Editing a minibinder against long-chain-fatty-acid--CoA ligase

The target was long-chain-fatty-acid--CoA ligase: MIGADGFVSIVDRKKDLIIVSGFNVYPNEIEDVVMAHPKVANCACIGVPDERSGEAVKLFVVAREPGLSVEELKAFCKENFTAYKVPRHIVLRESLPMTPVGKILRRELRDIA

The starting binder was: NRIRRRIEIALYLYDYFRPRRRAVRRRREQGQQGQQGQQLEEEEERLSRRQDALEELLEELFYLQNQQ

Structure prediction before any mutation:
Amino acid sequence: MIGADGFVSIVDRKKDLIIVSGFNVYPNEIEDVVMAHPKVANCACIGVPDERSGEAVKLFVVAREPGLSVEELKAFCKENFTAYKVPRHIVLRESLPMTPVGKILRRELRDIA
Amino acid sequence: NRIRRRIEIALYLYDYFRPRRRAVRRRREQGQQGQQGQQLEEEEERLSRRQDALEELLEELFYLQNQQ
């Protein structure tokens, strides 16, 4: 039995896996890199249906300060990810659905997508 | 699969040139002086156009692969 704490981001996330033109994209990988942007307070991504690629990455971002733009985030992603991992859709939001302890409720993101 | 192979080659090139463009931009940000500054600006423009072309190619190849 594989220990849950050692492989949570890979083994336990099949339901969160995004498949872009047959390539696997794991939301945690995207989210970890985007959180490194100094103007990002929080983020989360999901897969959404896409006519061209089967699924596409939709990234939701909460800005730490005014002035963060979608264009700036897109450029940041293009510098840090290979092509199929760059989010096709980026949306700025005031908040993300979370538990009281700050865990993202990814299922509720699909409801607002 | 010929489309998948073309995607893999294009992704290799995309990932090959991405850090080079970043390195040129860093050198430009450290300051431009005369002819060297102009050469760095021209190099970044060439790398940017190449990256744009690879992005367009990959979008078309992704579309074709998803049609299979």
């Amino acid at each position: 039995m594989i220990g849950a704490d050692g492989f949570v981001s890979i083994v336990d996330r099949k339901k969160d896996l995004i498949i872009v033109s047959g390539f696997n994209v794991y939301p945690n990988e995207i989210e970890d890199v985007v959180m490194a942007h100094p103007k990002v307070a929080n983020c989360a991504c999901i897969g959404v249906p896409d006519e061209r690629s089967g699924e596409a990455v939709k990234l939701f971002v909460v800005a730490r300060e005014p002035g963060l733009s979608v264009e700036e985030l897109k450029a940041f992603c293009k510098e840090n990810f290979t092509a199929y991992k760059v989010p096709r859709h980026i949306v700025l939001r005031e908040s993300l659905p979370m538990t009281p302890v700050g865990k993202i409720l990814r299922r509720e993101l699909r409801d607002i997508a | 699969n010929r489309i998948r192979r073309r995607i893999e080659i294009a992704l290799y090139l995309y990932d090959y040139f991405r850090p080079r463009r970043r390195a040129v931009r860093r050198r430009r940000e450290q300051g431009q002086q005369g002819q060297q500054g102009q050469q760095l600006e021209e190099e970044e423009e060439r790398l940017s156009r190449r990256q744009d072309a690879l992005e367009e190619l990959l979008e078309e190849l992704f579309y074709l692969q998803n049609q299979q």

All structures and binding outcomes here were computed predictions, not measurements.

1. Serine in place of Asn66 rendered the binder neither more nor less potent in the prediction. On the binder's second helix, the asparagine had hydrogen-bonded to the backbone of target Glu51 and Gly54 and rested against Arg52 and Ser53. The shorter serine only grazed target Arg52. The contacts did not explain why that loss was tolerated, and the starting design was kept.

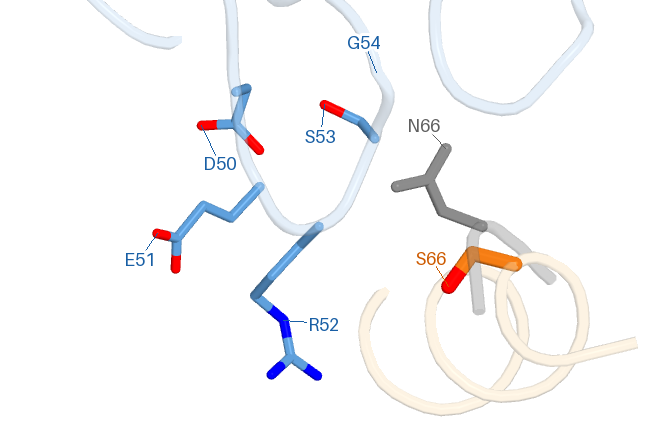
Serine in place of Asn66 near target Asp50 through Gly54, with the old side chain gray, the new one orange and target residues blue. These views use one predicted model apiece and draw its polar contacts as dashes; a bond that most other predictions lack is treated as absent in the text.

2. Alanine in place of Arg4 yielded a candidate predicted to grip the target less firmly than the starting design. This first-helix arginine had lain against target Phe23, and a methyl group was probably too short to cover that ring. The candidate could not be placed reliably, and Arg4 stayed.

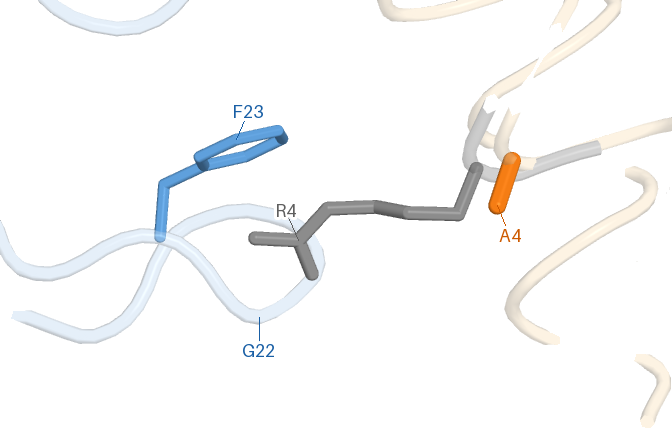
Alanine in place of Arg4, with target Gly22 and Phe23.

3. With glutamate in place of Ile7, the target was predicted to be engaged worse than by the best design so far. Ile7, a turn along from Arg4, had also touched target Phe23. The new binding geometry was uncertain, but a carboxylate would be a poor substitute for hydrocarbon beside an aromatic ring. The edit was dropped.

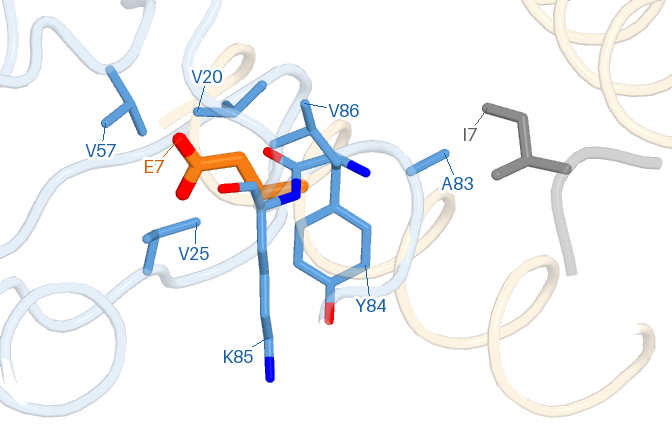
Glutamate in place of Ile7, laid onto the earlier design's pose, with target residues including Val20, Val25 and Tyr84.

4. Isoleucine in place of Leu58 seemed binding-neutral in the prediction. The second-helix leucine had only brushed target Ala83, whereas isoleucine sat against it, and binder Tyr63 gained a backbone-to-backbone hydrogen bond with target Arg52. These gains brought no clear advantage, so Leu58 was retained.

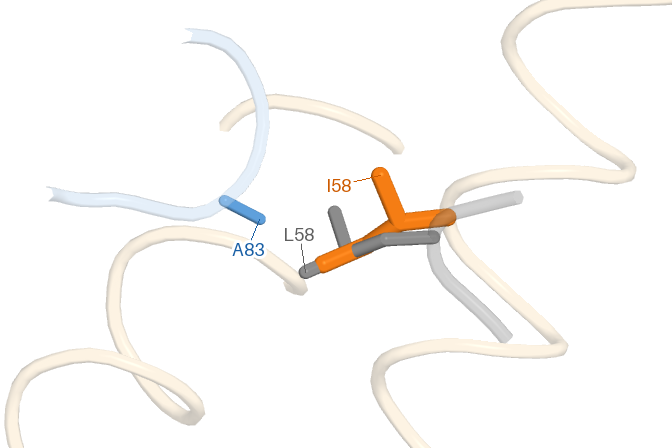
Isoleucine in place of Leu58, with target Ala83.

5. The candidate with threonine in place of Leu58 was predicted to perform worse than the best design so far. Leucine's light touch on target Ala83 gave way to an uncertain arrangement, and the edit was discarded. Threonine branches like the tolerated isoleucine, so its polarity or smaller size was the likelier problem.

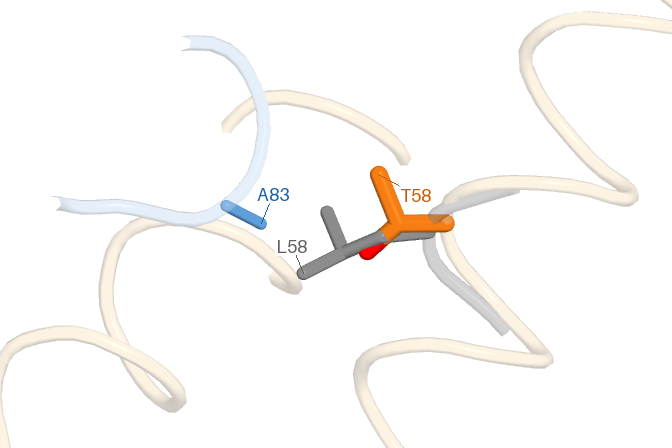
Threonine in place of Leu58, with target Ala83.

6. With methionine in place of Glu59, predicted binding was better than that of the best design so far. The second-helix glutamate had formed a salt bridge with target Arg88, while methionine lay against both Arg52 and Arg88. Arginine has a hydrocarbon stem and a flat face, which plausibly suited a flexible, nonpolar partner. Binder Arg22 also came against target Glu79, and binder Tyr63 gained a backbone hydrogen bond with target Arg52. Met59 was carried forward.

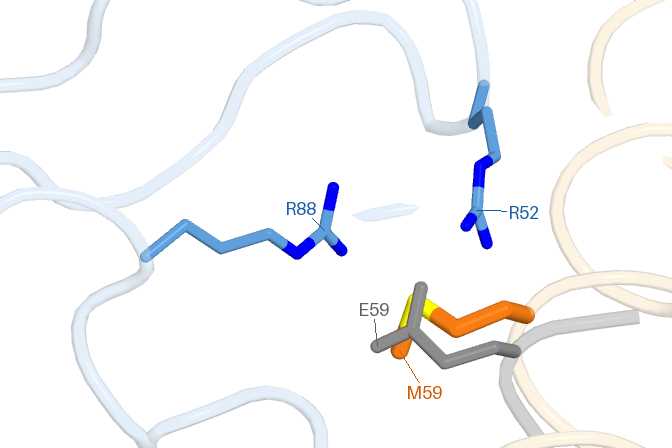
Methionine in place of Glu59, with target Arg52 and Arg88.

7. Tyrosine in place of Arg18 rendered the binder far less potent in the prediction. From the first helix, arginine had nestled against target Glu79 and Phe81 and hydrogen-bonded to their backbone. A rigid ring probably could not reproduce the reach and donor groups of arginine. No dependable binding geometry emerged, and Arg18 stayed.

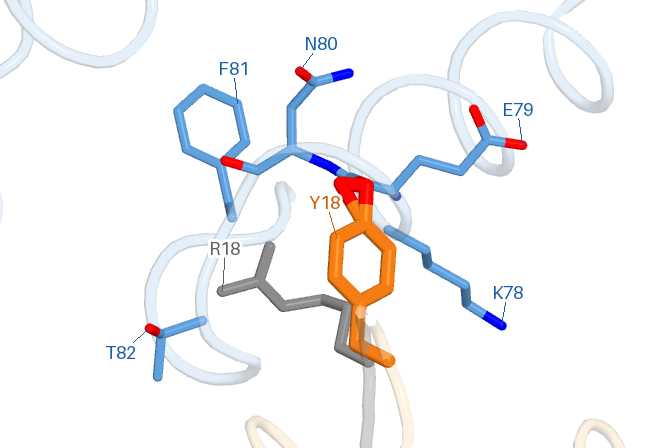
Tyrosine in place of Arg18, with target Lys78 through Thr82.

8. Isoleucine in place of Asn66 yielded a candidate expected to grip less firmly than the best design so far. Asparagine had bonded to the backbone of target Glu51 and touched Arg52, while isoleucine's contacts were uncertain. Since serine had been tolerated earlier, this spot seemed to prefer a small polar side chain. Asn66 was kept.

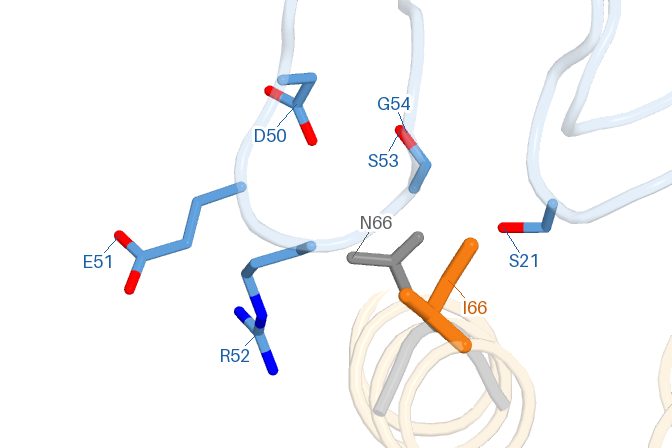
Isoleucine in place of Asn66, with target Ser21 and Asp50 through Gly54.

9. With phenylalanine in place of Arg4, modelled engagement was worse than for the best design so far. Aromatic rings can stack, but no reliable arrangement replaced arginine's contact with target Phe23. As alanine had also lost ground, arginine's combination of length, flexibility and charge may have mattered, and it was retained.

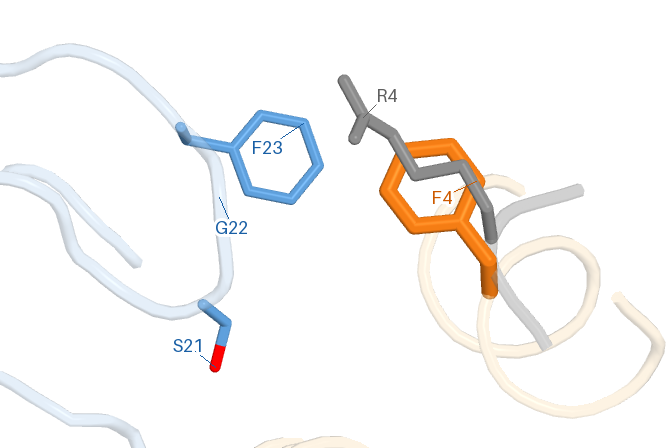
Phenylalanine in place of Arg4, with target Ser21, Gly22 and Phe23.

10. Methionine in place of Ile7 seemed to hurt predicted binding. Isoleucine had rested on target Phe23, whereas this candidate had no trustworthy placement and was set aside. With both a charged and a nonpolar replacement faring worse, isoleucine's compact, branched shape probably counted alongside its hydrophobicity.

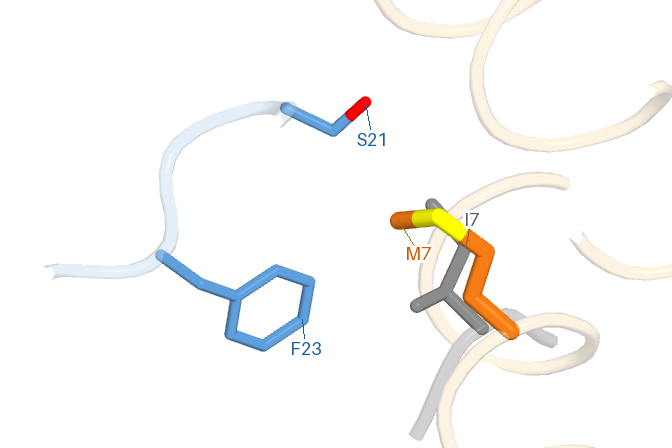
Methionine in place of Ile7, with target Ser21 and Phe23.

11. The candidate with alanine in place of Arg18 was predicted to perform worse than the best design so far. Its placement was uncertain, but a methyl group could not supply arginine's hydrogen bonds to the backbone of target Glu79 and Phe81. Together with the tyrosine result, this suggested a need for a long, flexible donor, and Arg18 remained.

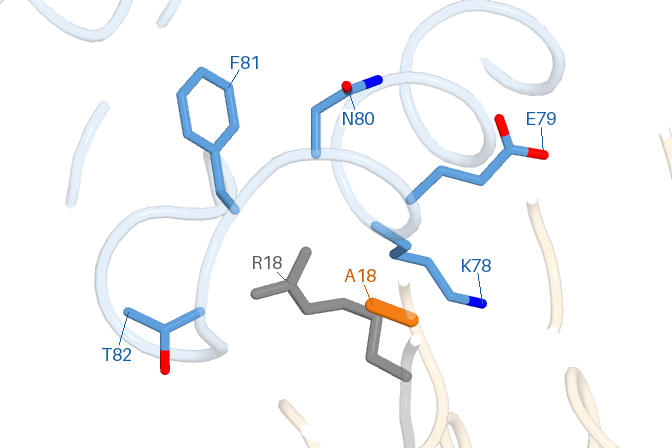
Alanine in place of Arg18, with target Lys78 through Thr82.

12. With aspartate in place of Glu55, computed binding was far better than that of the best design so far. The charge was unchanged, but the shorter second-helix side chain switched its salt bridge from target Lys78 to Arg88, and binder Gln51 settled against target Lys78. Aspartate may have restored the acidic partner that target Arg88 lost when binder Glu59 became methionine. Asp55 was carried forward with Met59.

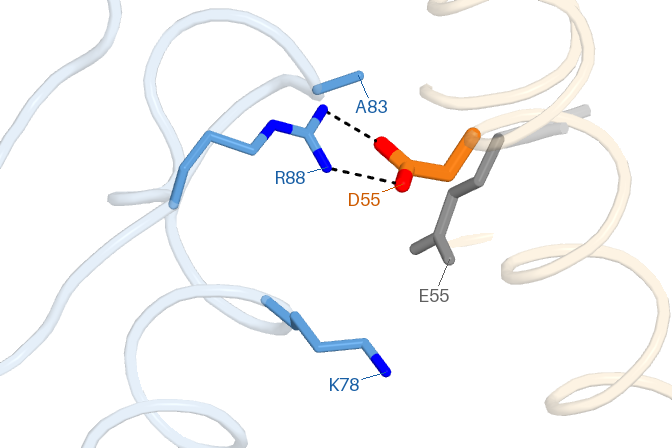
Aspartate in place of Glu55, with target Lys78, Ala83 and Arg88.

13. Tyrosine in place of Gln65 rendered the binder far less potent in the prediction. Near the end of the second helix, glutamine had hydrogen-bonded to both the backbone and side chain of target Ser21. Tyrosine merely leaned on that serine, and binder Gln51 lost contact with target Lys78. Bulk apparently could not replace the amide's bonds, so Gln65 stayed.

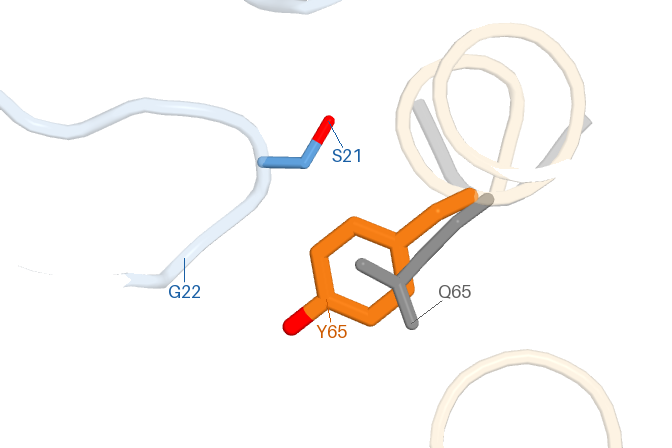
Tyrosine in place of Gln65, with target Ser21 and Gly22.

14. Glutamate in place of Met59, a reversal of the earlier edit, yielded a candidate predicted to grip far less firmly. It regained the salt bridge with target Arg88 but gave up methionine's snug contact with Arg52 and Arg88. Binder Gln51 and Asp52 both lost their hold on target Lys78, although binder Asn66 picked up target Ser53. Acids at binder positions 55 and 59 may have competed for the same arginine. Met59 was kept.

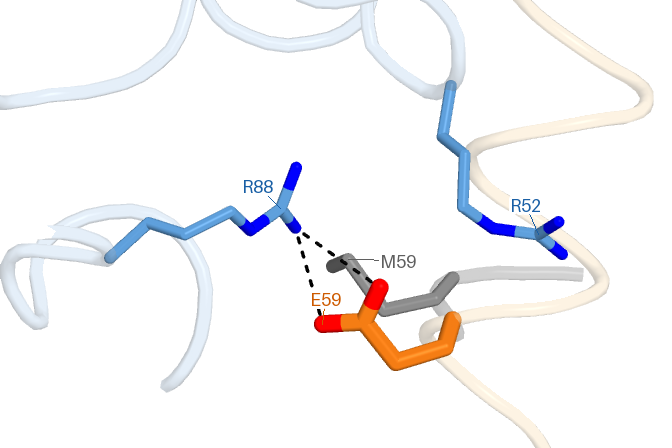
Glutamate in place of Met59, with target Arg52 and Arg88.

15. With isoleucine in place of Leu58, now alongside Asp55 and Met59, predicted engagement was better than for the best design so far. Both side chains only skimmed target Ala83, but binder Phe62 gained contact with target Val20, suggesting an indirect benefit. The same edit had been neutral in candidate 4, so its value appeared to depend on its neighbours. Ile58 was carried forward.

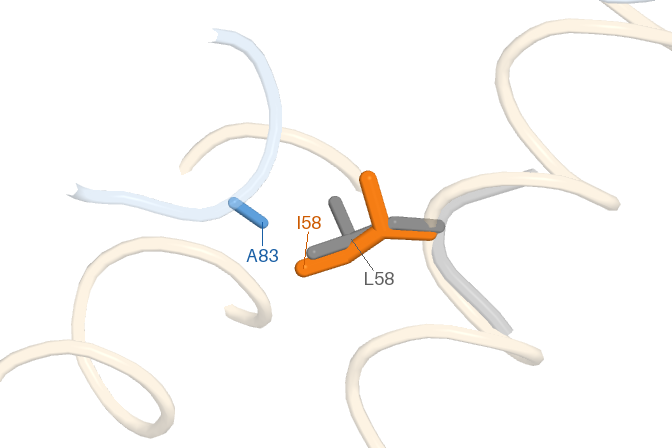
Isoleucine in place of Leu58, with target Ala83.

16. Tyrosine in place of Gln65, this time with Ile58 present, seemed to hurt predicted binding greatly. Hydrogen bonds to target Ser21 again gave way to simple contact. Binder Asn66 also moved its hydrogen bond from the backbone of target Glu51 to that of Arg52 and touched Ser53. The lost serine bonds, common to both tyrosine candidates, were the likeliest cause, and the edit was dropped.

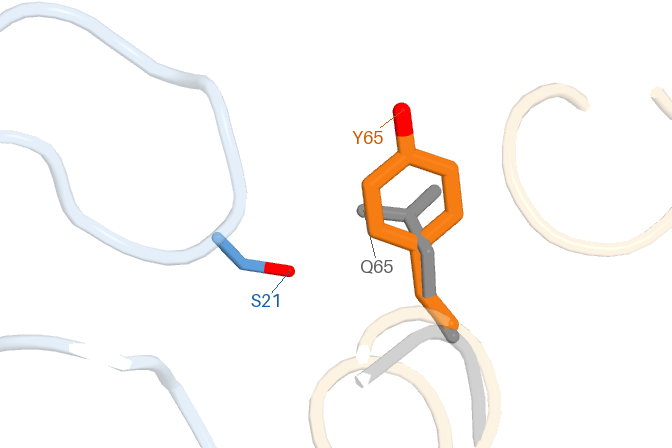
Tyrosine in place of Gln65, with target Ser21.

17. The candidate with isoleucine in place of Asp55 was predicted to perform far worse than the best design so far. It could not be positioned with confidence, and a nonpolar side chain had no way to keep the salt bridge with target Arg88. That loss probably drove the decline, and Asp55 stayed.

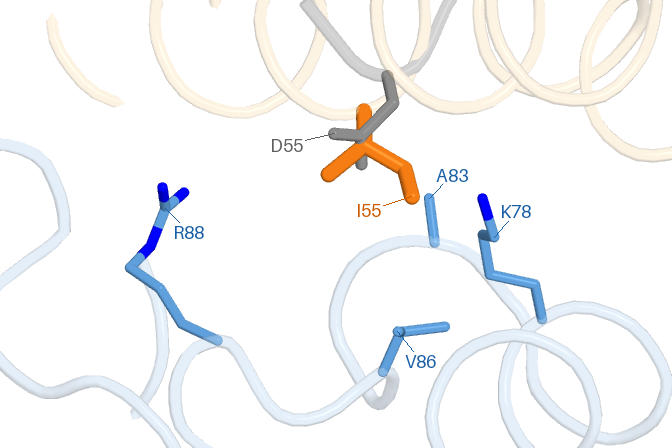
Isoleucine in place of Asp55, with target Lys78, Ala83, Val86 and Arg88.

The best design overall was candidate 15, which carried Asp55, Ile58 and Met59, had a confidently modelled interface and was predicted to bind far better than the start: NRIRRRIEIALYLYDYFRPRRRAVRRRREQGQQGQQGQQLEEEEERLSRRQDALDELIMELFYLQNQQ

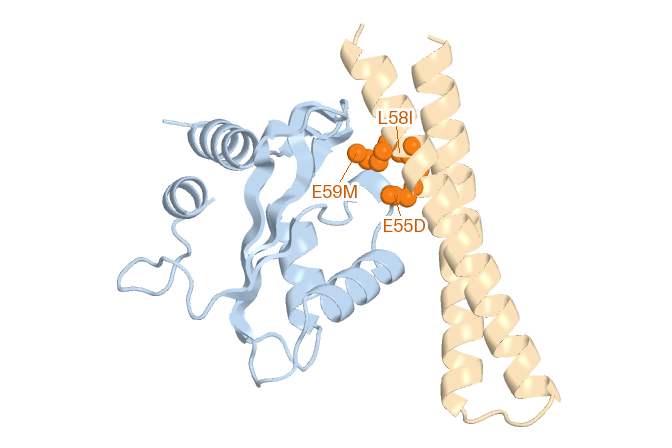
The whole final complex, with the target pale blue, the binder pale orange and the side chains that differ from the start as orange spheres.

On the binder's first helix, the predictions favored a long arginine at position 4 and a branched isoleucine at 7 against target Phe23, with arginine at 18 donating hydrogen bonds to the backbone of target Glu79 and Phe81. Binder Leu11, Tyr14, Asp15, Arg22 and Arg25 completed that face, though none was edited.

On the second helix, they favored a short acid at 55 for target Arg88, a flexible nonpolar methionine at 59 across target Arg52 and Arg88, and isoleucine at 58 once those were present. Position 65 did best with an amide bonding to target Ser21, and 66 with a small polar residue. Among the unedited positions, binder Phe62 covered a patch including target Val20, Phe23 and Tyr84, while binder Gln51 and Asp52 held target Lys78.

The predictions argued against alanine or the tested aromatics at binder positions 4 and 18, glutamate or methionine at 7, isoleucine at 55 or 66, threonine at 58 and tyrosine at 65. They also disfavored glutamate at 59, even though it made a salt bridge.